# Tuning an antibody against a bacterial carrier domain

The target is a carrier domain-containing protein from Alphaproteobacteria, possibly just one domain of it.

Target sequence: MASDKGEAEITAWCVAHLAKGLRRPAEKIDPQAKFTRLGVDSAMAVYLVAELEEWLGRELAPELAFEYPTIATLARHLAGEPD

The site is mostly helical. Nonpolar and aromatic residues such as L18, M44, V46, Y47 and F66 make up much of it, alongside the acidic E51, E54 and E63 and a loop carrying R23. The binder is an antibody Fv, a paired heavy-chain and light-chain variable domain.

Starting design: VH: QVQLVQSGAEVKKPGSSVKVSCKASGGTLSEIVIGWVRQAPGQGLEWVGSVIPVFDRANYARKFQGRVTITADKSSNIAYMELTSLRFEDTAVYYCARVIILKAEKGPGEFSAVLDVWGQGTTVTVSS VL: QSALTQPPSASGSPGQSVTISCTGTYNDIRYLDYFSWYQQHAGKVPKLMIFENSKRPSGVPDRFSGSKSGNTASLTVSGLQAEDEADYYCSSYDRKKLQLVFGGGTKLTVL

Modelled complex:
């Protein structure tokens, strides 16, 4: 129930959220790029995980942003994790 | 180099509100996290809360929940802290500061946070 | 009250070493893994002196050193100088709540 979002949906959400927050076109947010190349520093990445926690309705460790340092790898991990 | 410049001193009556500004220069507010710390006369530093401008989100210390609103205006590069229902004990210097998350390479917990750049402080006096 | 306990004062003579302690009073040490220290001269803004328990920012003299044992952090000021007279605050980060915590502060007097 809490993890019923798929990898594609999580990826799209992260892209849209960062595009809005950084005021960039969504096509400039490469989900395969490391967060640092997107201009997303460690603080921003930690808080992105906190935003995901709220949206997904499940508890997430903030350290996930360092273990999975791209939108693509983070989204795959979150979609594959059993609830 | 990021610098934070705060609005000037305020004298307020009990029950009123104050809104302190914190203007960033040498950097873009949408790319940083701003924390707020206060210090009552002769007392220590006290965490108030933070704003994460990229996500338009704030986190508040439990003590201030319900009375404080922390916001950011990315277009003007100004963060704000508003404290309502002022009491005499809210008399303090209010600081804004940049929050830096530090990833530990191999330590327990993997990250910590510090305040590396501080505004000059805004004195708020609550007096009848 | 603060979740981090510091002695309210400390003192030493020029050239001596002084150690200021900071002890976590919270039950769950997992949230107090890394300590930082701030120096505040009277009427001035705080300045970061130590981060990650023992690291110094650029420009902070190596006579300022930090350590941690269990839930107690220590700041040692060696070769004490008159300009070291200030208030010193320890701090840690609650990684679960994403909020900073400060100790009550220690006034260091140089005699």

Residues are numbered sequentially along each chain, not by an antibody scheme. All structures and binding effects here are model predictions, so experiments might show something different.

## 1. Light-chain R95N

Carrying light-chain R95N, the modelled complex appears less stable than the starting design. In CDR-L3, R95 forms a salt bridge with the target's E63. Asparagine is shorter and neutral, so losing that charge pair is a likely cause, although the variant has no reliable pose in which to check.

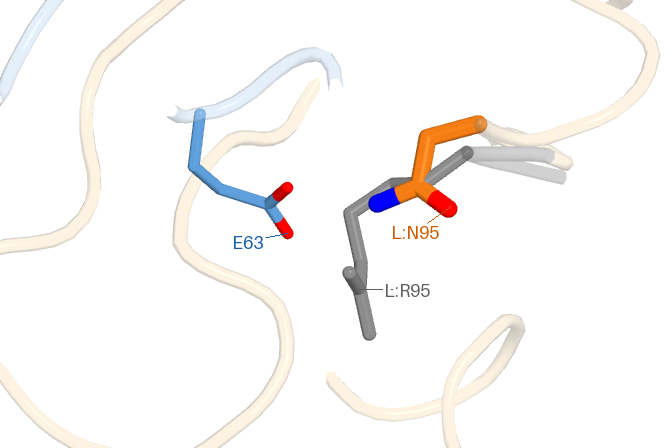
Light-chain R95N beside the target's E63, with the old side chain in gray, the new one in orange and target residues in blue. Only one of the repeated predictions is pictured each time, with dashes for its possible hydrogen bonds; the text follows the consensus of the predictions, so the two can differ.

## 2. Heavy-chain V54H

The heavy-chain V54H variant's affinity is estimated to be far lower than that of the best design so far. V54, in CDR-H2, rests against the target's G21. Glycine has no side chain, so it leaves a surface that a neighbor can approach closely. Histidine's polar ring may be a poor cover for it, but the variant's placement is uncertain.

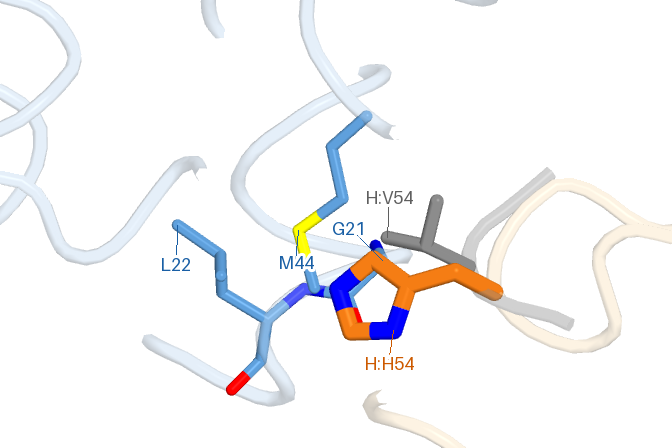
Heavy-chain V54H with the target's G21, L22 and M44.

## 3. Light-chain L98Y

In the light-chain L98Y variant, predicted recognition of the target is much poorer than in the best design so far. L98, in CDR-L3, nestles against the target's V46, Y47 and P62. No dependable binding geometry emerges with tyrosine, whose long, rigid ring may not fit where leucine does.

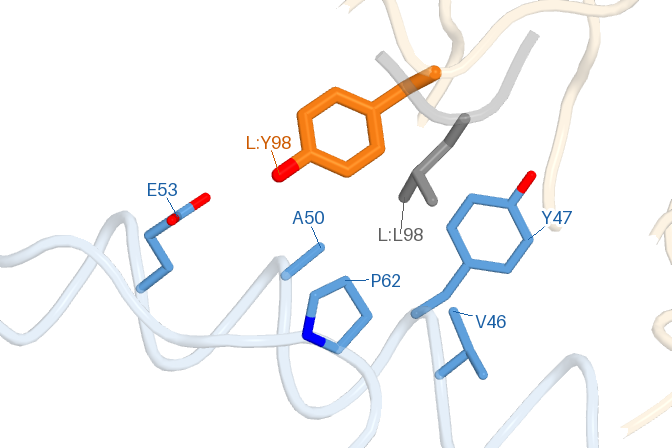
Light-chain L98Y laid onto the earlier design's pose, with the target's V46, Y47, A50, E53 and P62.

## 4. Heavy-chain K103M

Think of heavy-chain K103M as a major downgrade to predicted binding. K103, in CDR-H3, lies against the target's F66. Methionine could offer a similar nonpolar chain, yet the variant finds no convincing pose. Lysine's charge may matter on this acidic target, but the packing contact alone does not explain the drop.

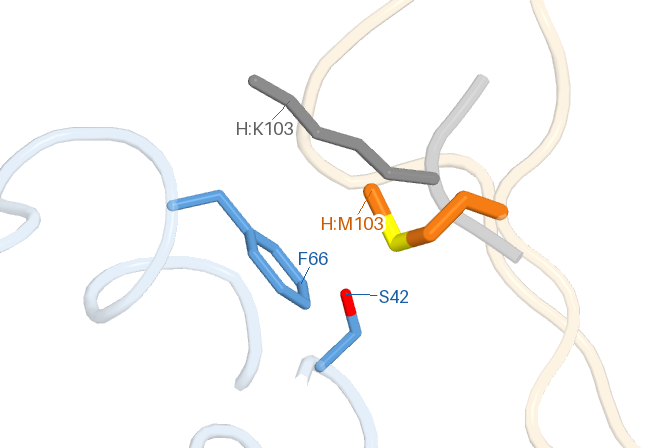
Heavy-chain K103M with the target's S42 and F66.

## 5. Heavy-chain F111Y

By the model's reckoning, heavy-chain F111Y makes a much weaker binder than the best design so far. F111, in CDR-H3, touches the target's V46, P62, E63 and F66. Tyrosine adds only a hydroxyl, yet the docking becomes uncertain. That oxygen may lack room, or a hydrogen-bond partner, in this mostly nonpolar patch.

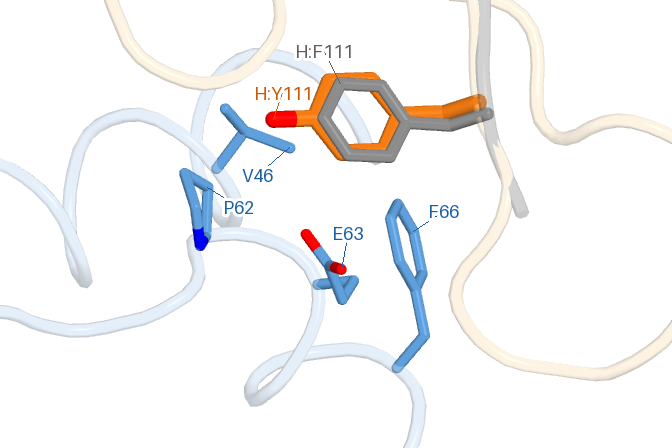
Heavy-chain F111Y among the target's V46, P62, E63 and F66.

## 6. Heavy-chain R57P

With heavy-chain R57P, the predicted complex looks far less stable than the best design so far. R57, in CDR-H2, leans on the target's E51 and forms salt bridges with both E51 and E54. Proline can make neither bridge, and its constrained backbone may also distort the loop. The variant cannot be placed with confidence.

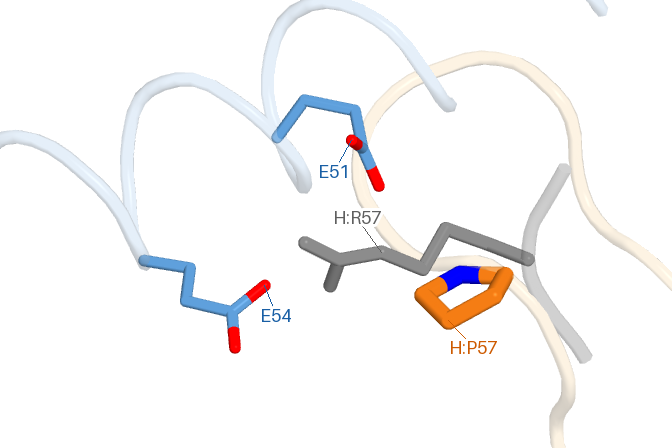
Heavy-chain R57P laid onto the earlier design's pose, with the target's E51 and E54.

## 7. Heavy-chain R57N

Affinity for the heavy-chain R57N variant is estimated to be lower than for the best design so far, and its pose is also unresolved. Asparagine is easier on the backbone than proline, which may be why it costs less. Both replacements remove the charge that pairs with the target's E51 and E54, suggesting that this position needs a long, positive side chain.

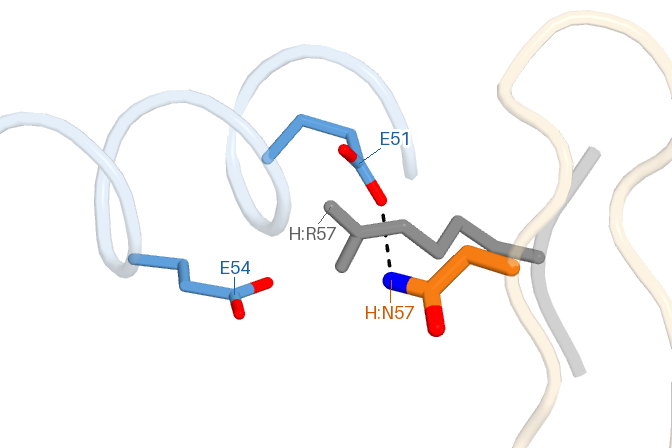
Heavy-chain R57N with the target's E51 and E54.

## 8. Heavy-chain V99Y

With heavy-chain V99Y, modelled recognition falls well below that of the best design so far. V99, at the base of CDR-H3, makes no consistent contact with the target, and the variant has no trustworthy pose, so contacts cannot account for this. A bulky ring might disturb the loop that presents heavy-chain K103 and F111.

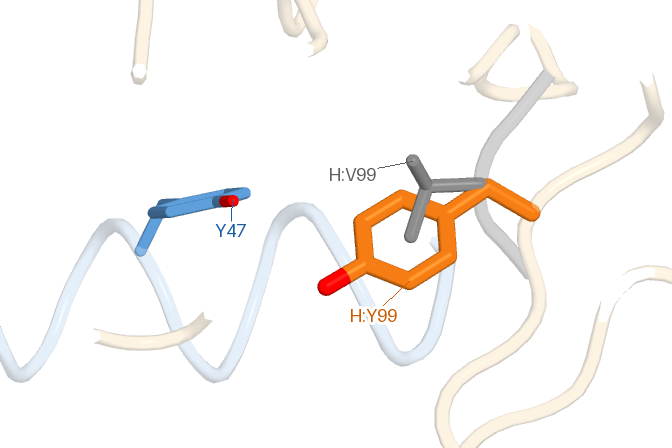
Heavy-chain V99Y with the target's Y47.

## 9. Heavy-chain F55H

Heavy-chain F55H counts as a large downgrade to computed binding. F55, in CDR-H2, reaches across the target's H17, L18, Y47, L48 and E51. Histidine keeps a flat ring but is smaller and more polar, so it probably fills this space less well. No clear bound arrangement emerges.

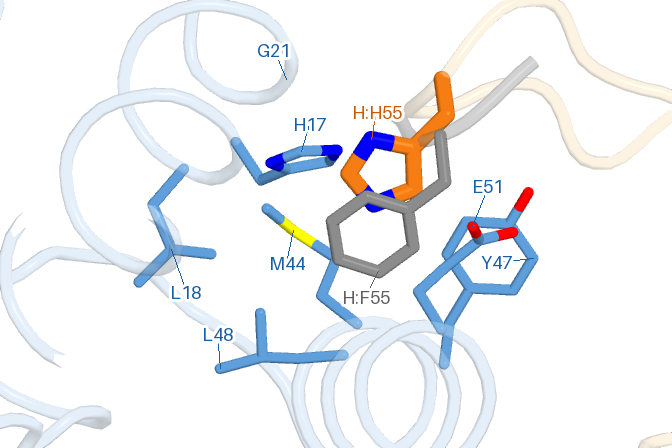
Heavy-chain F55H with the target's H17, L18, G21, M44, Y47, L48 and E51.

## 10. Light-chain L98K

The model rates light-chain L98K a far weaker binder than the best design so far, and does not settle on a pose. Lysine puts a charge where leucine meets the target's V46, Y47 and P62. Shielding a charge from water is costly, and these neighbors offer no opposite charge in return.

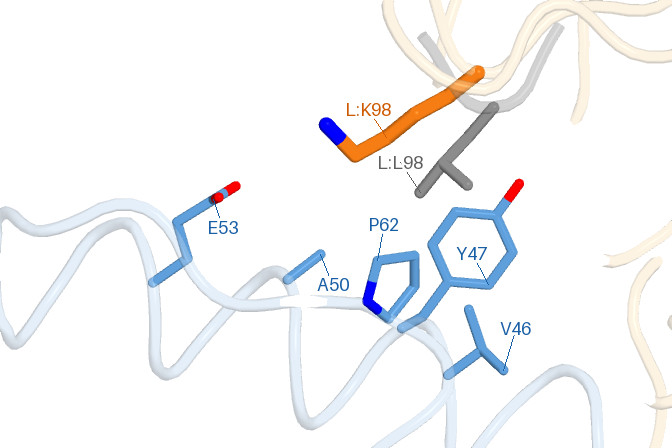
Light-chain L98K with the target's V46, Y47, A50, E53 and P62.

## 11. Heavy-chain S30R

Carrying heavy-chain S30R, the modelled complex appears more stable than the best design so far, and the replacement is kept. S30, in CDR-H1, only grazes the target's M44, whereas arginine extends to lie against the target's R23. This brings two positive charges close together, but arginines can stack, and the added contact may outweigh the repulsion.

Elsewhere, heavy-chain K74 no longer sits near R23, which may offset the new charge, and heavy-chain R57 loses its packing against the target's E51.

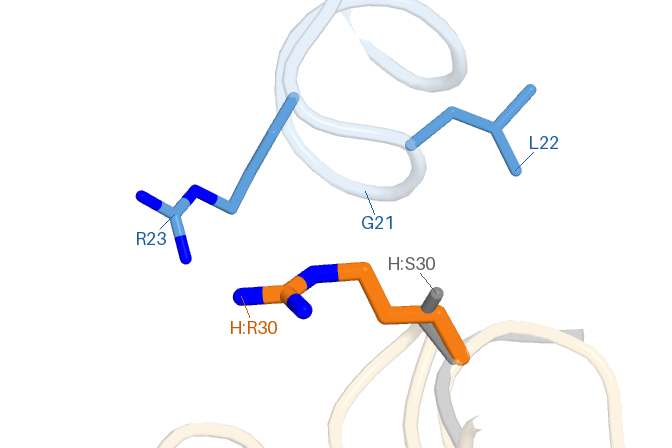
Heavy-chain S30R with the target's G21, L22 and R23.

## 12. Light-chain L98V

Added to the S30R design, light-chain L98V gives an estimated affinity far below that of the best design so far, with no firm pose. Valine is nonpolar but one carbon shorter than leucine, and may fall short of the target's V46, Y47 and P62. Taken with the tyrosine and lysine results, this suggests that shape matters here as well as hydrophobicity.

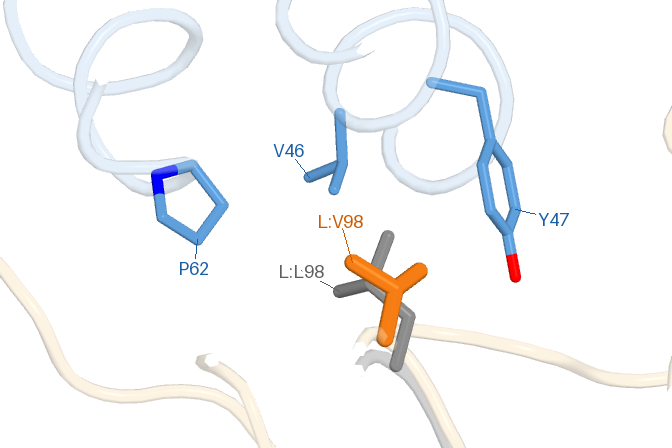
Light-chain L98V with the target's V46, Y47 and P62.

## 13. Heavy-chain V54F

In the heavy-chain V54F variant, predicted recognition is greatly improved over the best design so far, and it joins S30R. By now V54 touches the target's G21, L22 and M44. Phenylalanine keeps all three and adds L18. Two other contacts drop away: heavy-chain E31 with M44, and heavy-chain F55 with H17.

The ring plausibly covers more of the nonpolar surface around the glycine. This also hints that histidine's problem here is polarity rather than size.

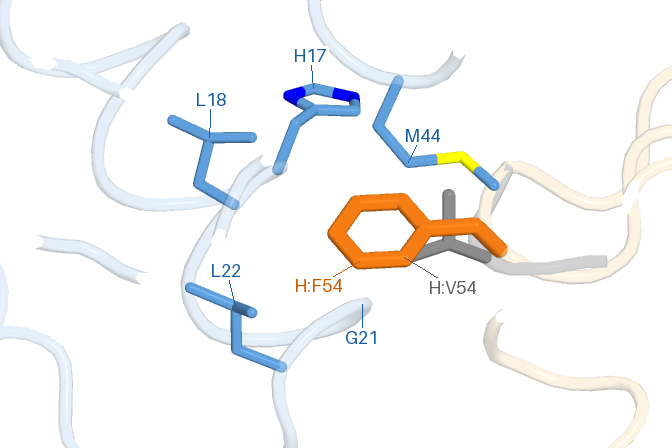
Heavy-chain V54F with the target's H17, L18, G21, L22 and M44.

## 14. Heavy-chain I52F

Think of heavy-chain I52F as an upgrade to predicted binding, carried forward with S30R and V54F. I52, in CDR-H2, contacts the target's M44 and Y47. Phenylalanine retains both and also reaches A43, probably filling more space along that helix.

The wider interface shifts too. Heavy-chain E31 regains the target's M44, while heavy-chain R57 and P108 pick up Y47 and E67, respectively. Heavy-chain F111 loses E63, and light-chain L98 loses P62. The benefit may therefore extend beyond the ring's own contacts.

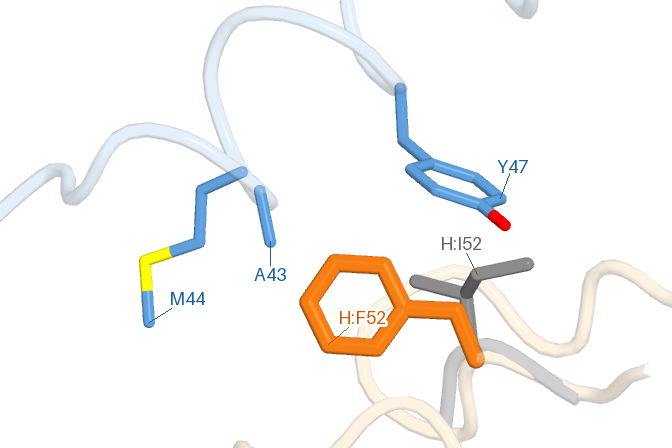
Heavy-chain I52F with the target's A43, M44 and Y47.

## 15. Heavy-chain E31Y

By the model's reckoning, heavy-chain E31Y binds about as well as the best design so far, and it is not kept. In CDR-H1, glutamate and tyrosine both rest on the target's M44. The ring finds no additional partner, and heavy-chain P108 loses its contact with the target's E67. This position seems to tolerate quite different chemistry.

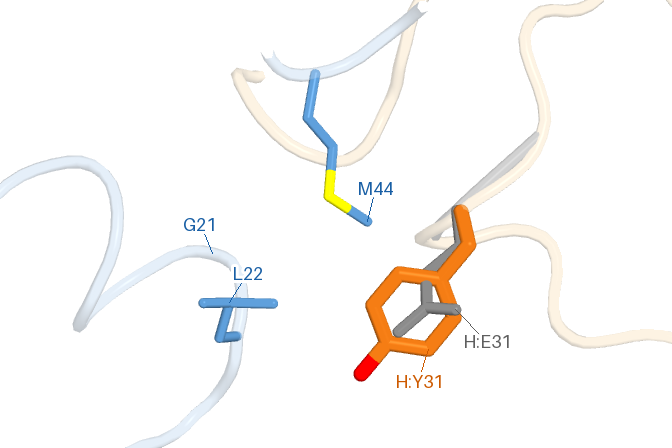
Heavy-chain E31Y with the target's G21, L22 and M44.

## The resulting design

The best design overall carries heavy-chain S30R, I52F and V54F. It is predicted to bind far better than the start, with a confidently modelled interface.

Final design: VH: QVQLVQSGAEVKKPGSSVKVSCKASGGTLREIVIGWVRQAPGQGLEWVGSVFPFFDRANYARKFQGRVTITADKSSNIAYMELTSLRFEDTAVYYCARVIILKAEKGPGEFSAVLDVWGQGTTVTVSS VL: QSALTQPPSASGSPGQSVTISCTGTYNDIRYLDYFSWYQQHAGKVPKLMIFENSKRPSGVPDRFSGSKSGNTASLTVSGLQAEDEADYYCSSYDRKKLQLVFGGGTKLTVL

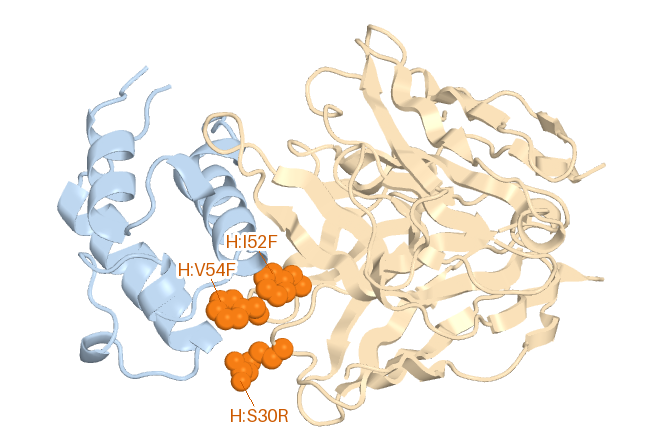
The whole final complex, with the target in pale blue, the binder in pale orange and side chains that differ from the start as orange spheres.

## What this target wants

The predictions favor a nonpolar, aromatic center. Heavy-chain F52, F54 and F55 all meet the target's M44 and together cover the surface around L18, G21, L22, A43, Y47 and L48. Heavy-chain F111 covers the target's V46, P62 and F66, while light-chain position 98 prefers leucine, beside Y47, to every alternative tried.

Around that center, they favor long, positive side chains. Heavy-chain R57 pairs with the target's E51 and E54, light-chain R95 pairs with E63, and heavy-chain K103 lies on F66. In the final model, heavy-chain R30 rests against the target's R23 and hydrogen-bonds to the backbone of G21. Light-chain K96 also forms salt bridges with the target's E53 and E59, though no variant tests its importance.

The predictions argue against polar rings at heavy-chain 54, 55 and 111, against neutral replacements for heavy-chain R57, heavy-chain K103 or light-chain R95, and against a bulky residue at heavy-chain 99. Extra size is favored where it reaches more of the target, as at heavy-chain 52 and 54, and brings no clear gain at heavy-chain 31, where it reaches nothing new.